The target is a protein containing an L,D-transpeptidase catalytic domain, a fold best known for cross-linking bacterial cell walls. The binding site spans helices, strands and loops, mixing exposed aromatic side chains with acidic ones.

Target sequence: MRRSVLRFAPLLLLLVAAASAQDEPALPEIDFVRVDKSERTIRLFSQGRLVRVIERIQMGDPVGPKRFEGDRRTPEGLYEIDWANPESAYYLSLHVSYPSEEDRAFAAARGRSAGGMIMIHGQPNGLSQGRVPGDWTDGCIAVSNDEIEYLWQTVPDGTPIEIRP

Starting design, an 80-residue minibinder: SQEELVRALFAELERVAAEAAAAGDDDDGDDDGPADGESGEPLTPEERKKRSVFHRALRPFGPLFSAEERKRLFREWAAR

Predicted structure:
Amino acid sequence: MRRSVLRFAPLLLLLVAAASAQDEPALPEIDFVRVDKSERTIRLFSQGRLVRVIERIQMGDPVGPKRFEGDRRTPEGLYEIDWANPESAYYLSLHVSYPSEEDRAFAAARGRSAGGMIMIHGQPNGLSQGRVPGDWTDGCIAVSNDEIEYLWQTVPDGTPIEIRP
Amino acid sequence: SQEELVRALFAELERVAAEAAAAGDDDDGDDDGPADGESGEPLTPEERKKRSVFHRALRPFGPLFSAEERKRLFREWAAR
């Protein structure tokens, strides 16, 4: 039986958490995200404080920065989480702002497309349990469904993301 | 109650949508890939804007709705 009394005020985040469940703390607001591809981690920060580490992230080809459409690589550098998709084929997703103007120019100078639609997302819809093993994306970053739930709730649009090799 | 939560969510959706409209065109980015990775058809700027509004408004309510409820509420919102 899930009956919650929700009360809203100018300090909405604190009141929502307190009203939604007697025992649940307010979720942090993330203001910086750091991906480390070689360590396979996402570190989440709020006001300079590390608040969560997500481990065993999955990619496509994990070595080297994305340069071109179809290369199955994950971008490296500084970007933003700029929008989110509640209708993801992979549960939920957050969009990384690849390609930048520089990325587009790099690819265009070589007669290629930089690609796009690089997301952080969950697991395929219809998966009965667990995770697809190994690296299985085409350049997106995959996490568990619980982990993308946390990210979707705590990472606002516009949050900077740094992706390290 | 769930009715109160849904009413509060839609009030927040209206507020966030009004702020986005007042801010002007800020979702003109080039988008040359499909939604959710590399399959499907690309989202239009309007479709991306609706998702951004929904995500921003829903974040304080996230734990209060199931994944199926969020999809249904998004479709109801997007149809308006």

The binder's second helix lies against target Trp83 and Trp152, its third helix sits by target Pro86 and Glu87, and a long acidic loop reaches across neighboring surface. All structures and binding effects here are computed, so experiments might tell a different story.

Each variant is built from the reference, the best design so far, and compared with it. Mutated residues always belong to the binder, and their contact partners to the target.

Binder Arg51, in the second helix, rests on target Trp83, hydrogen-bonds to Asn85 and forms a salt bridge with Glu87. Is the variant with methionine in place of Arg51 predicted to bind more strongly?

Prediction: Yes, it appears to, and it becomes the reference. Met51 gives up the polar bonds but lies against target Trp83, Asn85 and Pro86. A flexible, nonpolar side chain probably suits this patch better than a charged one.

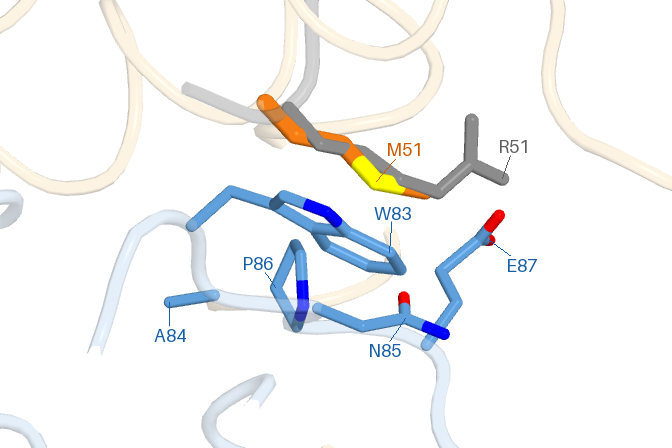
Methionine in place of Arg51 near target Trp83, Asn85 and Pro86, with the old side chain gray, the new one orange and target residues blue. The close-ups each come from a single predicted structure, whose polar contacts are dashed; the text follows the consensus of the predictions, so the two can differ.

In the third helix, Ala67 sits against target Tyr91. Any predicted binding penalty from glutamate in place of Ala67?

Prediction: Yes, a large one. No reliable bound arrangement emerges, so there are no new contacts to inspect. A long, charged side chain may not fit where a methyl group met the ring.

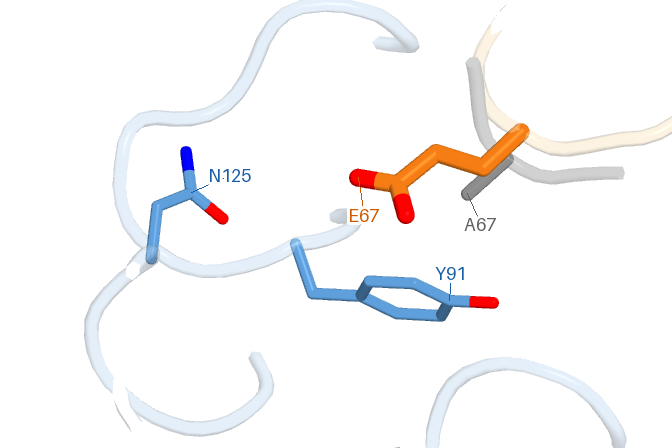
Glutamate in place of Ala67, with target Tyr91 and Asn125.

Binder Arg70 touches target Leu92 and Trp152 and pairs with Glu149. Is tryptophan in place of Arg70 expected to compromise binding?

Prediction: Yes, severely. Trp70 finds no lasting partner, although binder Lys71 picks up contacts with target Pro86 and Tyr91. The likely cost is losing both the salt bridge and arginine's packing.

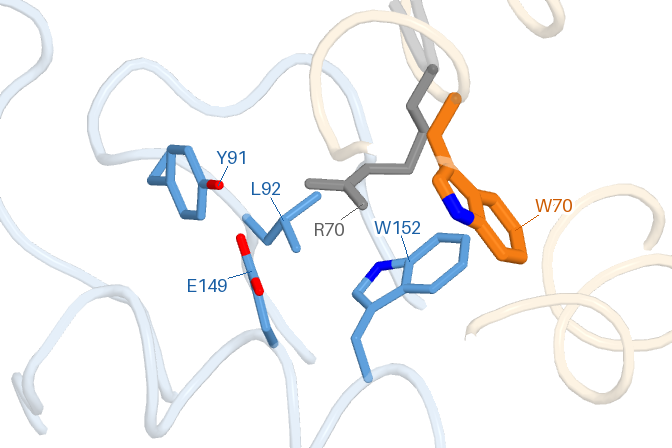
Tryptophan in place of Arg70, with target Leu92, Glu149 and Trp152.

Farther along that helix, Arg75 forms a salt bridge with target Glu87. Is the variant with tyrosine in place of Arg75 predicted to bind more strongly?

Prediction: No, it appears to bind far more weakly. The binder's placement becomes uncertain, but a plausible explanation is that neutral tyrosine cannot replace the charge pairing.

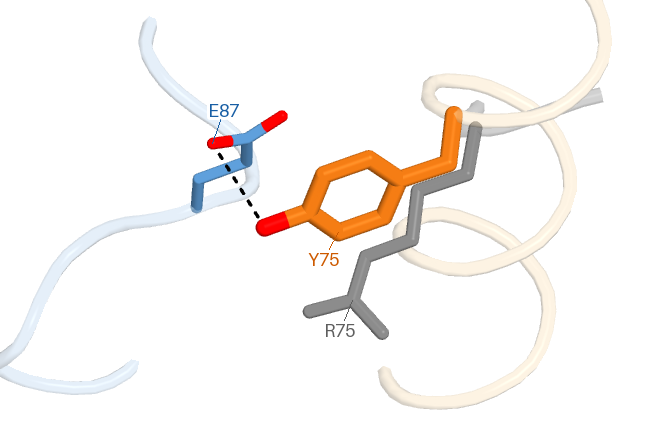
Tyrosine in place of Arg75, with target Glu87.

Gly62, in the binder's second helix, only grazes target Gln153. Any modelled penalty from phenylalanine in place of Gly62?

Prediction: None; it's a large bonus, and Phe62 joins Met51 in the reference. The ring settles against target Leu92, Glu149, Trp152 and Gln153, apparently filling space that glycine left empty. Replacing glycine may also steady the helix.

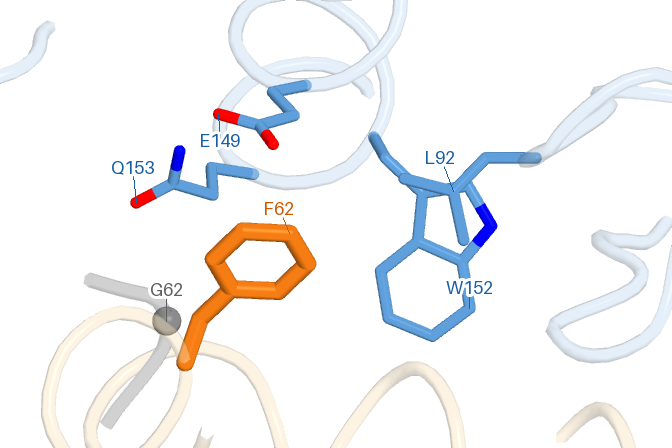
Phenylalanine in place of Gly62, with target Leu92, Glu149, Trp152 and Gln153.

Asp31 in the binder's loop has no consistent partner, while Lys71 in the third helix leans on target Glu87. Are alanine in place of Asp31 and aspartate in place of Lys71 expected to compromise binding?

Prediction: Yes, badly. Ala31 remains unengaged, and Asp71 brings a negative charge close to target Glu87. Repulsion is a reasonable suspect, though this variant cannot separate the two mutations.

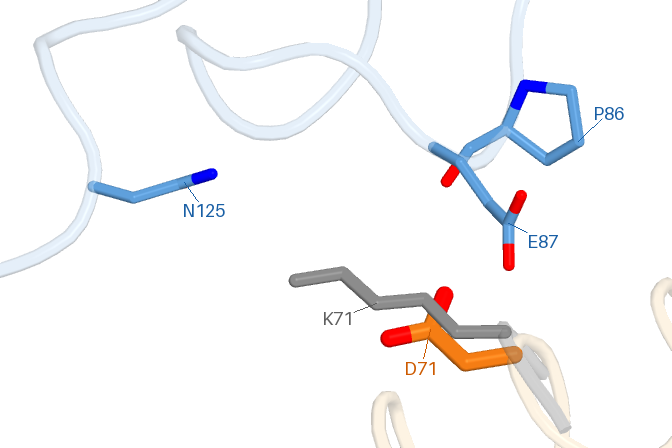
Aspartate in place of Lys71, with target Pro86, Glu87 and Asn125.

Phe74, also in the third helix, covers target Pro86 and Glu87. Is the variant with isoleucine in place of Phe74 predicted to bind more strongly?

Prediction: No, it appears much weaker. Ile74 touches the same residues, so its contacts alone don't explain the drop. A branched side chain may seat the binder differently from a flat ring, which would fit binder Met51 losing touch with target Trp83.

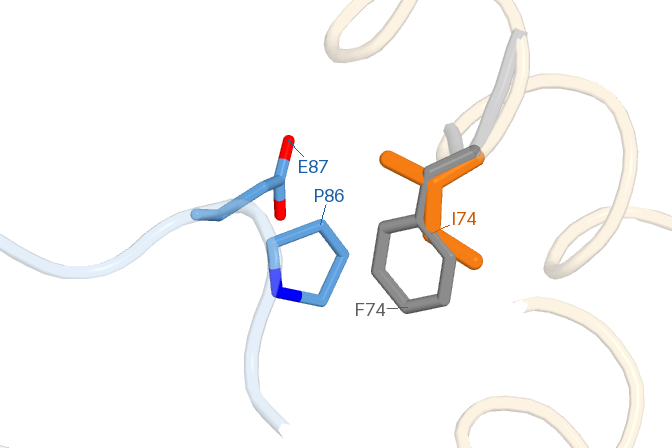
Isoleucine in place of Phe74 near target Pro86 and Glu87, with the old binder overlaid on the new pose.

Binder Phe62 spans target Leu92, Glu149, Trp152 and Gln153. Any computed penalty from isoleucine in place of Phe62?

Prediction: Yes, a heavy one. Ile62 keeps target Trp152 and Gln153 but no longer reaches Leu92 or Glu149. Being hydrophobic seems insufficient here without the ring's size and shape.

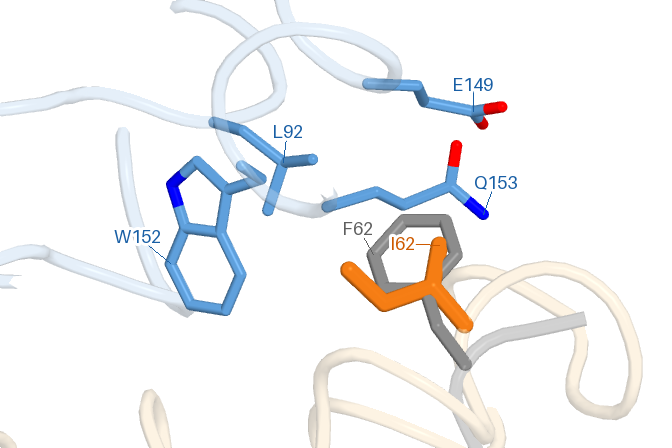
Isoleucine in place of Phe62, with target Leu92, Glu149, Trp152 and Gln153.

In the second helix, Ser52 and His55 both hydrogen-bond to target Asp157, and the histidine also nestles against Ala84, Trp152 and Pro156. Are glutamate in place of Ser52 and arginine in place of His55 expected to compromise binding?

Prediction: Yes, greatly. Arg55 forms a salt bridge with target Asp157 but loses Pro156, while Glu52 puts a like charge beside that same aspartate. Repulsion, altered packing or both could be responsible.

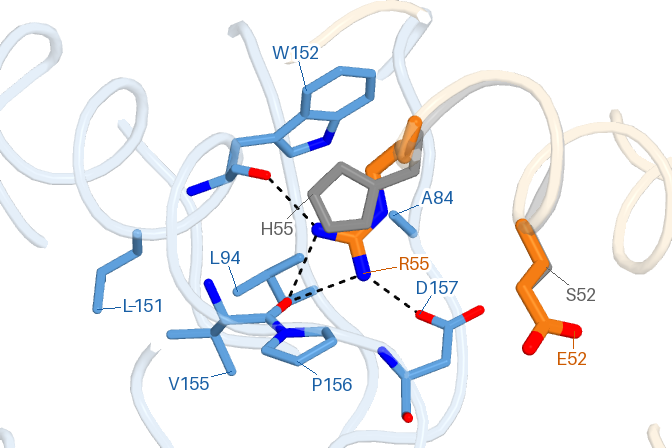
Glutamate in place of Ser52 and arginine in place of His55 near target Trp152 and Asp157, with the old binder overlaid on the new pose.

The reference's Phe62 ring reaches from target Trp152 and Gln153 across to Leu92 and Glu149. Is the variant with threonine in place of Phe62 predicted to bind more strongly?

Prediction: No, it appears far weaker. Like isoleucine, threonine retains only target Trp152 and Gln153. Since a polar and a nonpolar branched residue both fall short, reach is probably what matters.

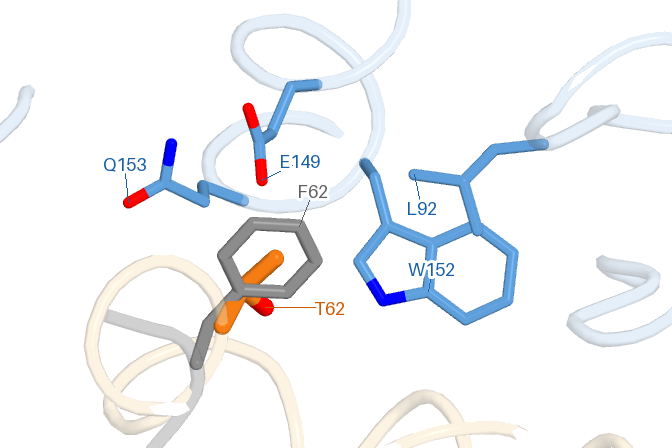
Threonine in place of Phe62, with target Leu92, Glu149, Trp152 and Gln153.

Glu38, in the binder's loop, hydrogen-bonds to target Asn85, Ser88 and Ser93 and lies against Tyr90 and Met119. Any predicted penalty from tryptophan in place of Glu38?

Prediction: Yes, a penalty. Trp38 merely brushes target Asn85, the binder shifts, and its Ala35 and Asp36 lose packing contacts. The bulky ring may push this stretch of loop out of position.

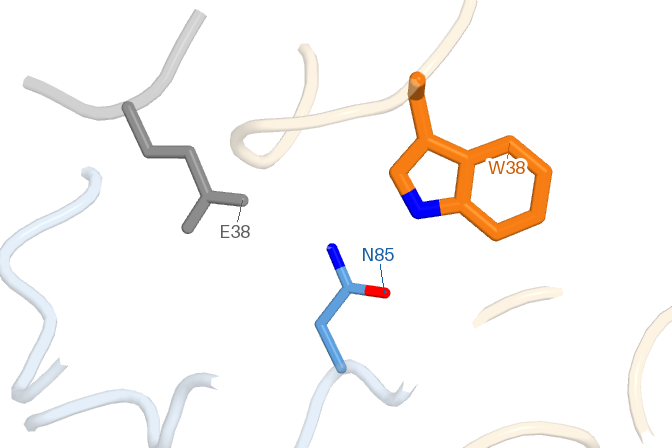
Tryptophan in place of Glu38 near target Asn85, with the old binder overlaid on the new pose.

Nearby, binder Ala35 rests on target Met117. Is glycine in place of Ala35 expected to compromise binding?

Prediction: No, binding looks intact, and the reference stays. Gly35 only skims target Gly116 and Met117, suggesting that alanine's methyl group contributes little.

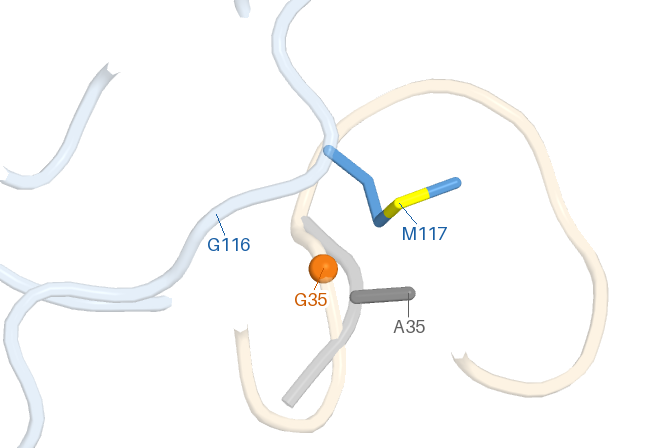
Glycine in place of Ala35, with target Gly116 and Met117.

Binder Pro34 touches target Glu69 and Ser113 and shares a backbone hydrogen bond with Gly116. Is the variant with tyrosine in place of Pro34 predicted to bind more strongly?

Prediction: No, it appears comparable. Tyr34 makes only glancing contact with target Ser113, Gly116 and Met117. The loop may be flexible enough to accommodate a ring without profiting from it.

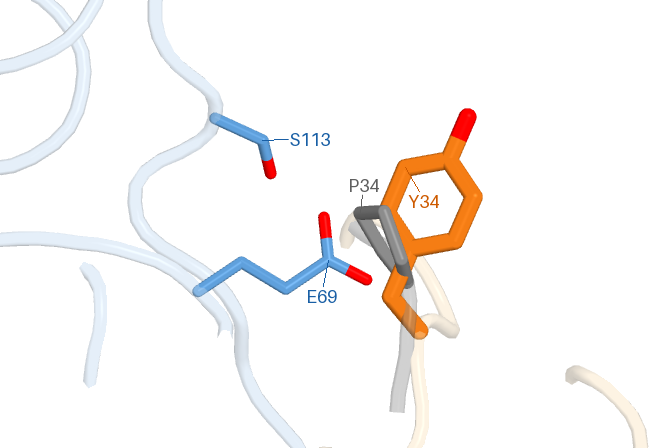
Tyrosine in place of Pro34, with target Glu69 and Ser113.

The reference therefore keeps Pro34 beside target Glu69, Ser113 and Gly116. Any modelled penalty from serine in place of Pro34?

Prediction: None, and no bonus either, so proline stays. Ser34 meets target Gly115 and hydrogen-bonds to the backbone of Gly116. With such different residues faring alike, this position seems permissive.

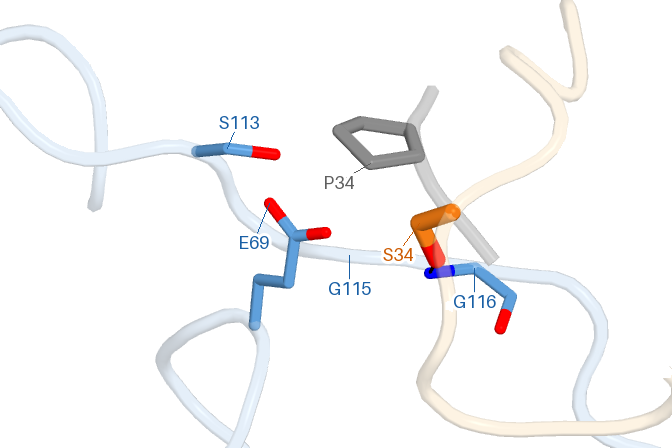
Serine in place of Pro34, with target Glu69, Ser113, Gly115 and Gly116.

Earlier in the loop, Asp30 forms a salt bridge with target Arg104. Is leucine in place of Asp30 expected to compromise binding?

Prediction: No, it holds about level, and the reference is unchanged. Leu30 has no stable contact. The lost bridge may be worth little, as is common for charge pairs exposed to water.

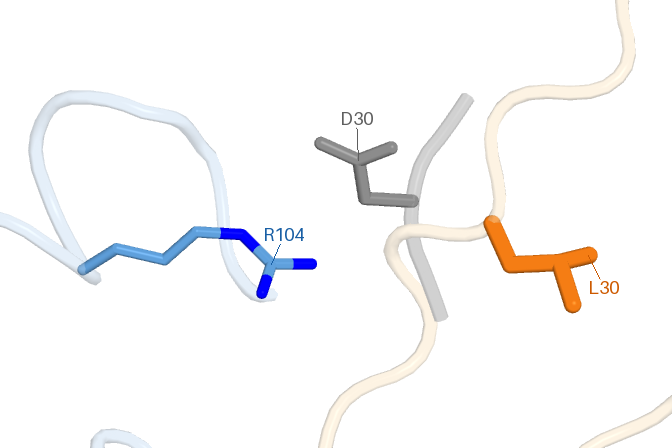
Leucine in place of Asp30, with target Arg104.

In the same loop, Ser39 has no regular partner and Leu43 lies against target Trp83. Is the variant with aspartate in place of Ser39 and proline in place of Leu43 predicted to bind more strongly?

Prediction: Yes, it appears stronger, and both mutations enter the reference. Asp39 lightly touches target Ala89 and Tyr90, while Pro43 keeps Trp83 and adds Met117. Binder Pro42 also reaches that methionine, though binder Glu38 loses contacts. Proline may stiffen the loop in a useful shape, but neither mutation can be credited alone.

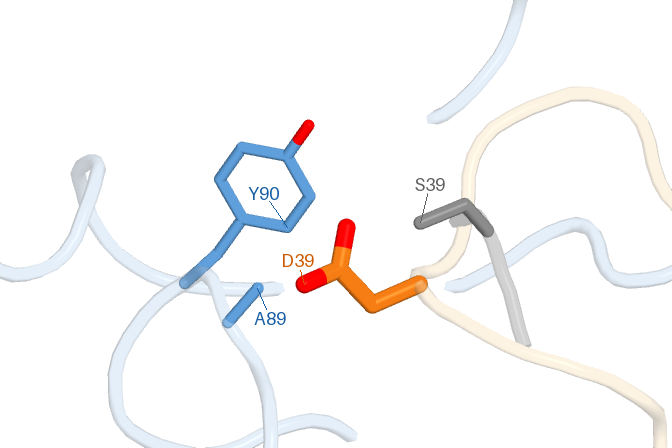
Aspartate in place of Ser39, with target Ala89 and Tyr90.

Binder Pro42 now rests on target Met117, while binder Lys71 just brushes Pro86, Glu87 and Asn125. Any computed penalty from alanine in place of Pro42 and arginine in place of Lys71?

Prediction: None, but no bonus, and neither is kept. Ala42 still meets target Met117, and Arg71 grazes Pro86, Glu87 and Tyr91. Preserving both the small nonpolar contact and the positive charge probably explains the tie.

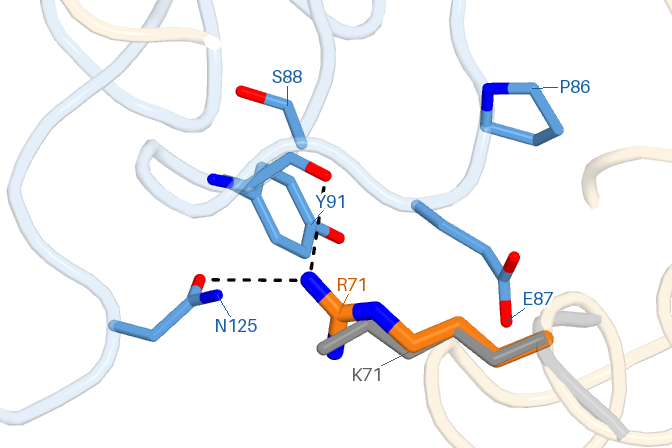
Arginine in place of Lys71, with target Pro86, Glu87 and Tyr91.

Binder Asp36 pairs with target Lys66 and hydrogen-bonds to the backbones of Gly70 and Gly116, while binder Gly37 skims Met117 and Cys140. Are asparagine in place of Asp36 and tyrosine in place of Gly37 expected to compromise binding?

Prediction: No, binding appears about the same, and the reference stands. Asn36 retains only faint contacts around target Gly116, and Tyr37 finds no lasting partner. The contacts don't explain why losing those bonds costs so little.

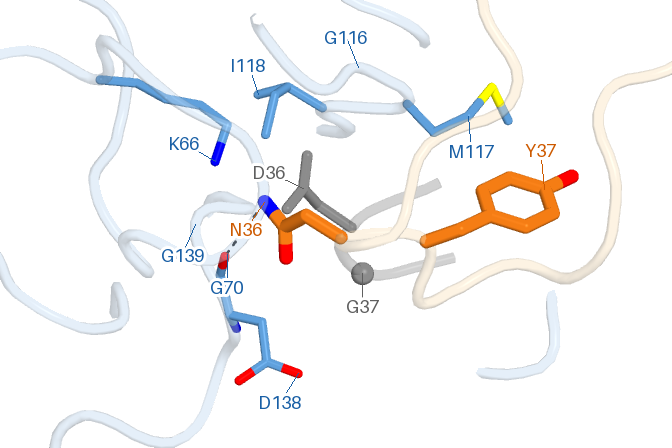
Asparagine in place of Asp36 and tyrosine in place of Gly37, with target Lys66, Gly70, Gly116 and Met117.

The best design overall carries Asp39, Pro43, Met51 and Phe62. It is predicted to bind far better than the starting design, with a confidently modelled interface.

Final sequence: SQEELVRALFAELERVAAEAAAAGDDDDGDDDGPADGEDGEPPTPEERKKMSVFHRALRPFFPLFSAEERKRLFREWAAR

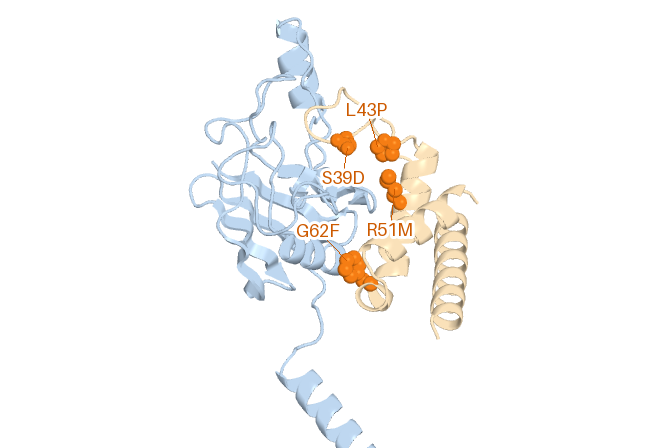
The whole final complex, with the target pale blue, the binder pale orange and side chains that differ from the start as orange spheres.

Against this target, the predictions favor a binder anchored by two helices. In the second helix, they favor phenylalanine at position 62, broad enough to span target Leu92 and Trp152, over glycine, isoleucine or threonine. They also prefer methionine to arginine at 51, against target Trp83. Ser52 and His55 are best kept as hydrogen-bonding partners for target Asp157, although they were only changed together. Binder Phe54, Leu58 and Arg59 complete this modelled face but were never varied.

In the third helix, the predictions favor a small alanine at 67, an aromatic ring at 74, and arginines at 70 and 75 to pair with target Glu149 and Glu87. Either lysine or arginine seems to suit 71.

The loop is more forgiving, tolerating the changes tried at 30, 34 to 37 and 42, and benefiting from Asp39 and Pro43 as a pair. The changes to avoid, on these predictions, are tryptophan at 38, glutamate at 67, aromatic replacements for the arginines at 70 and 75, smaller branched residues at 62 and 74, and probably any new negative charge beside target Glu87 or Asp157.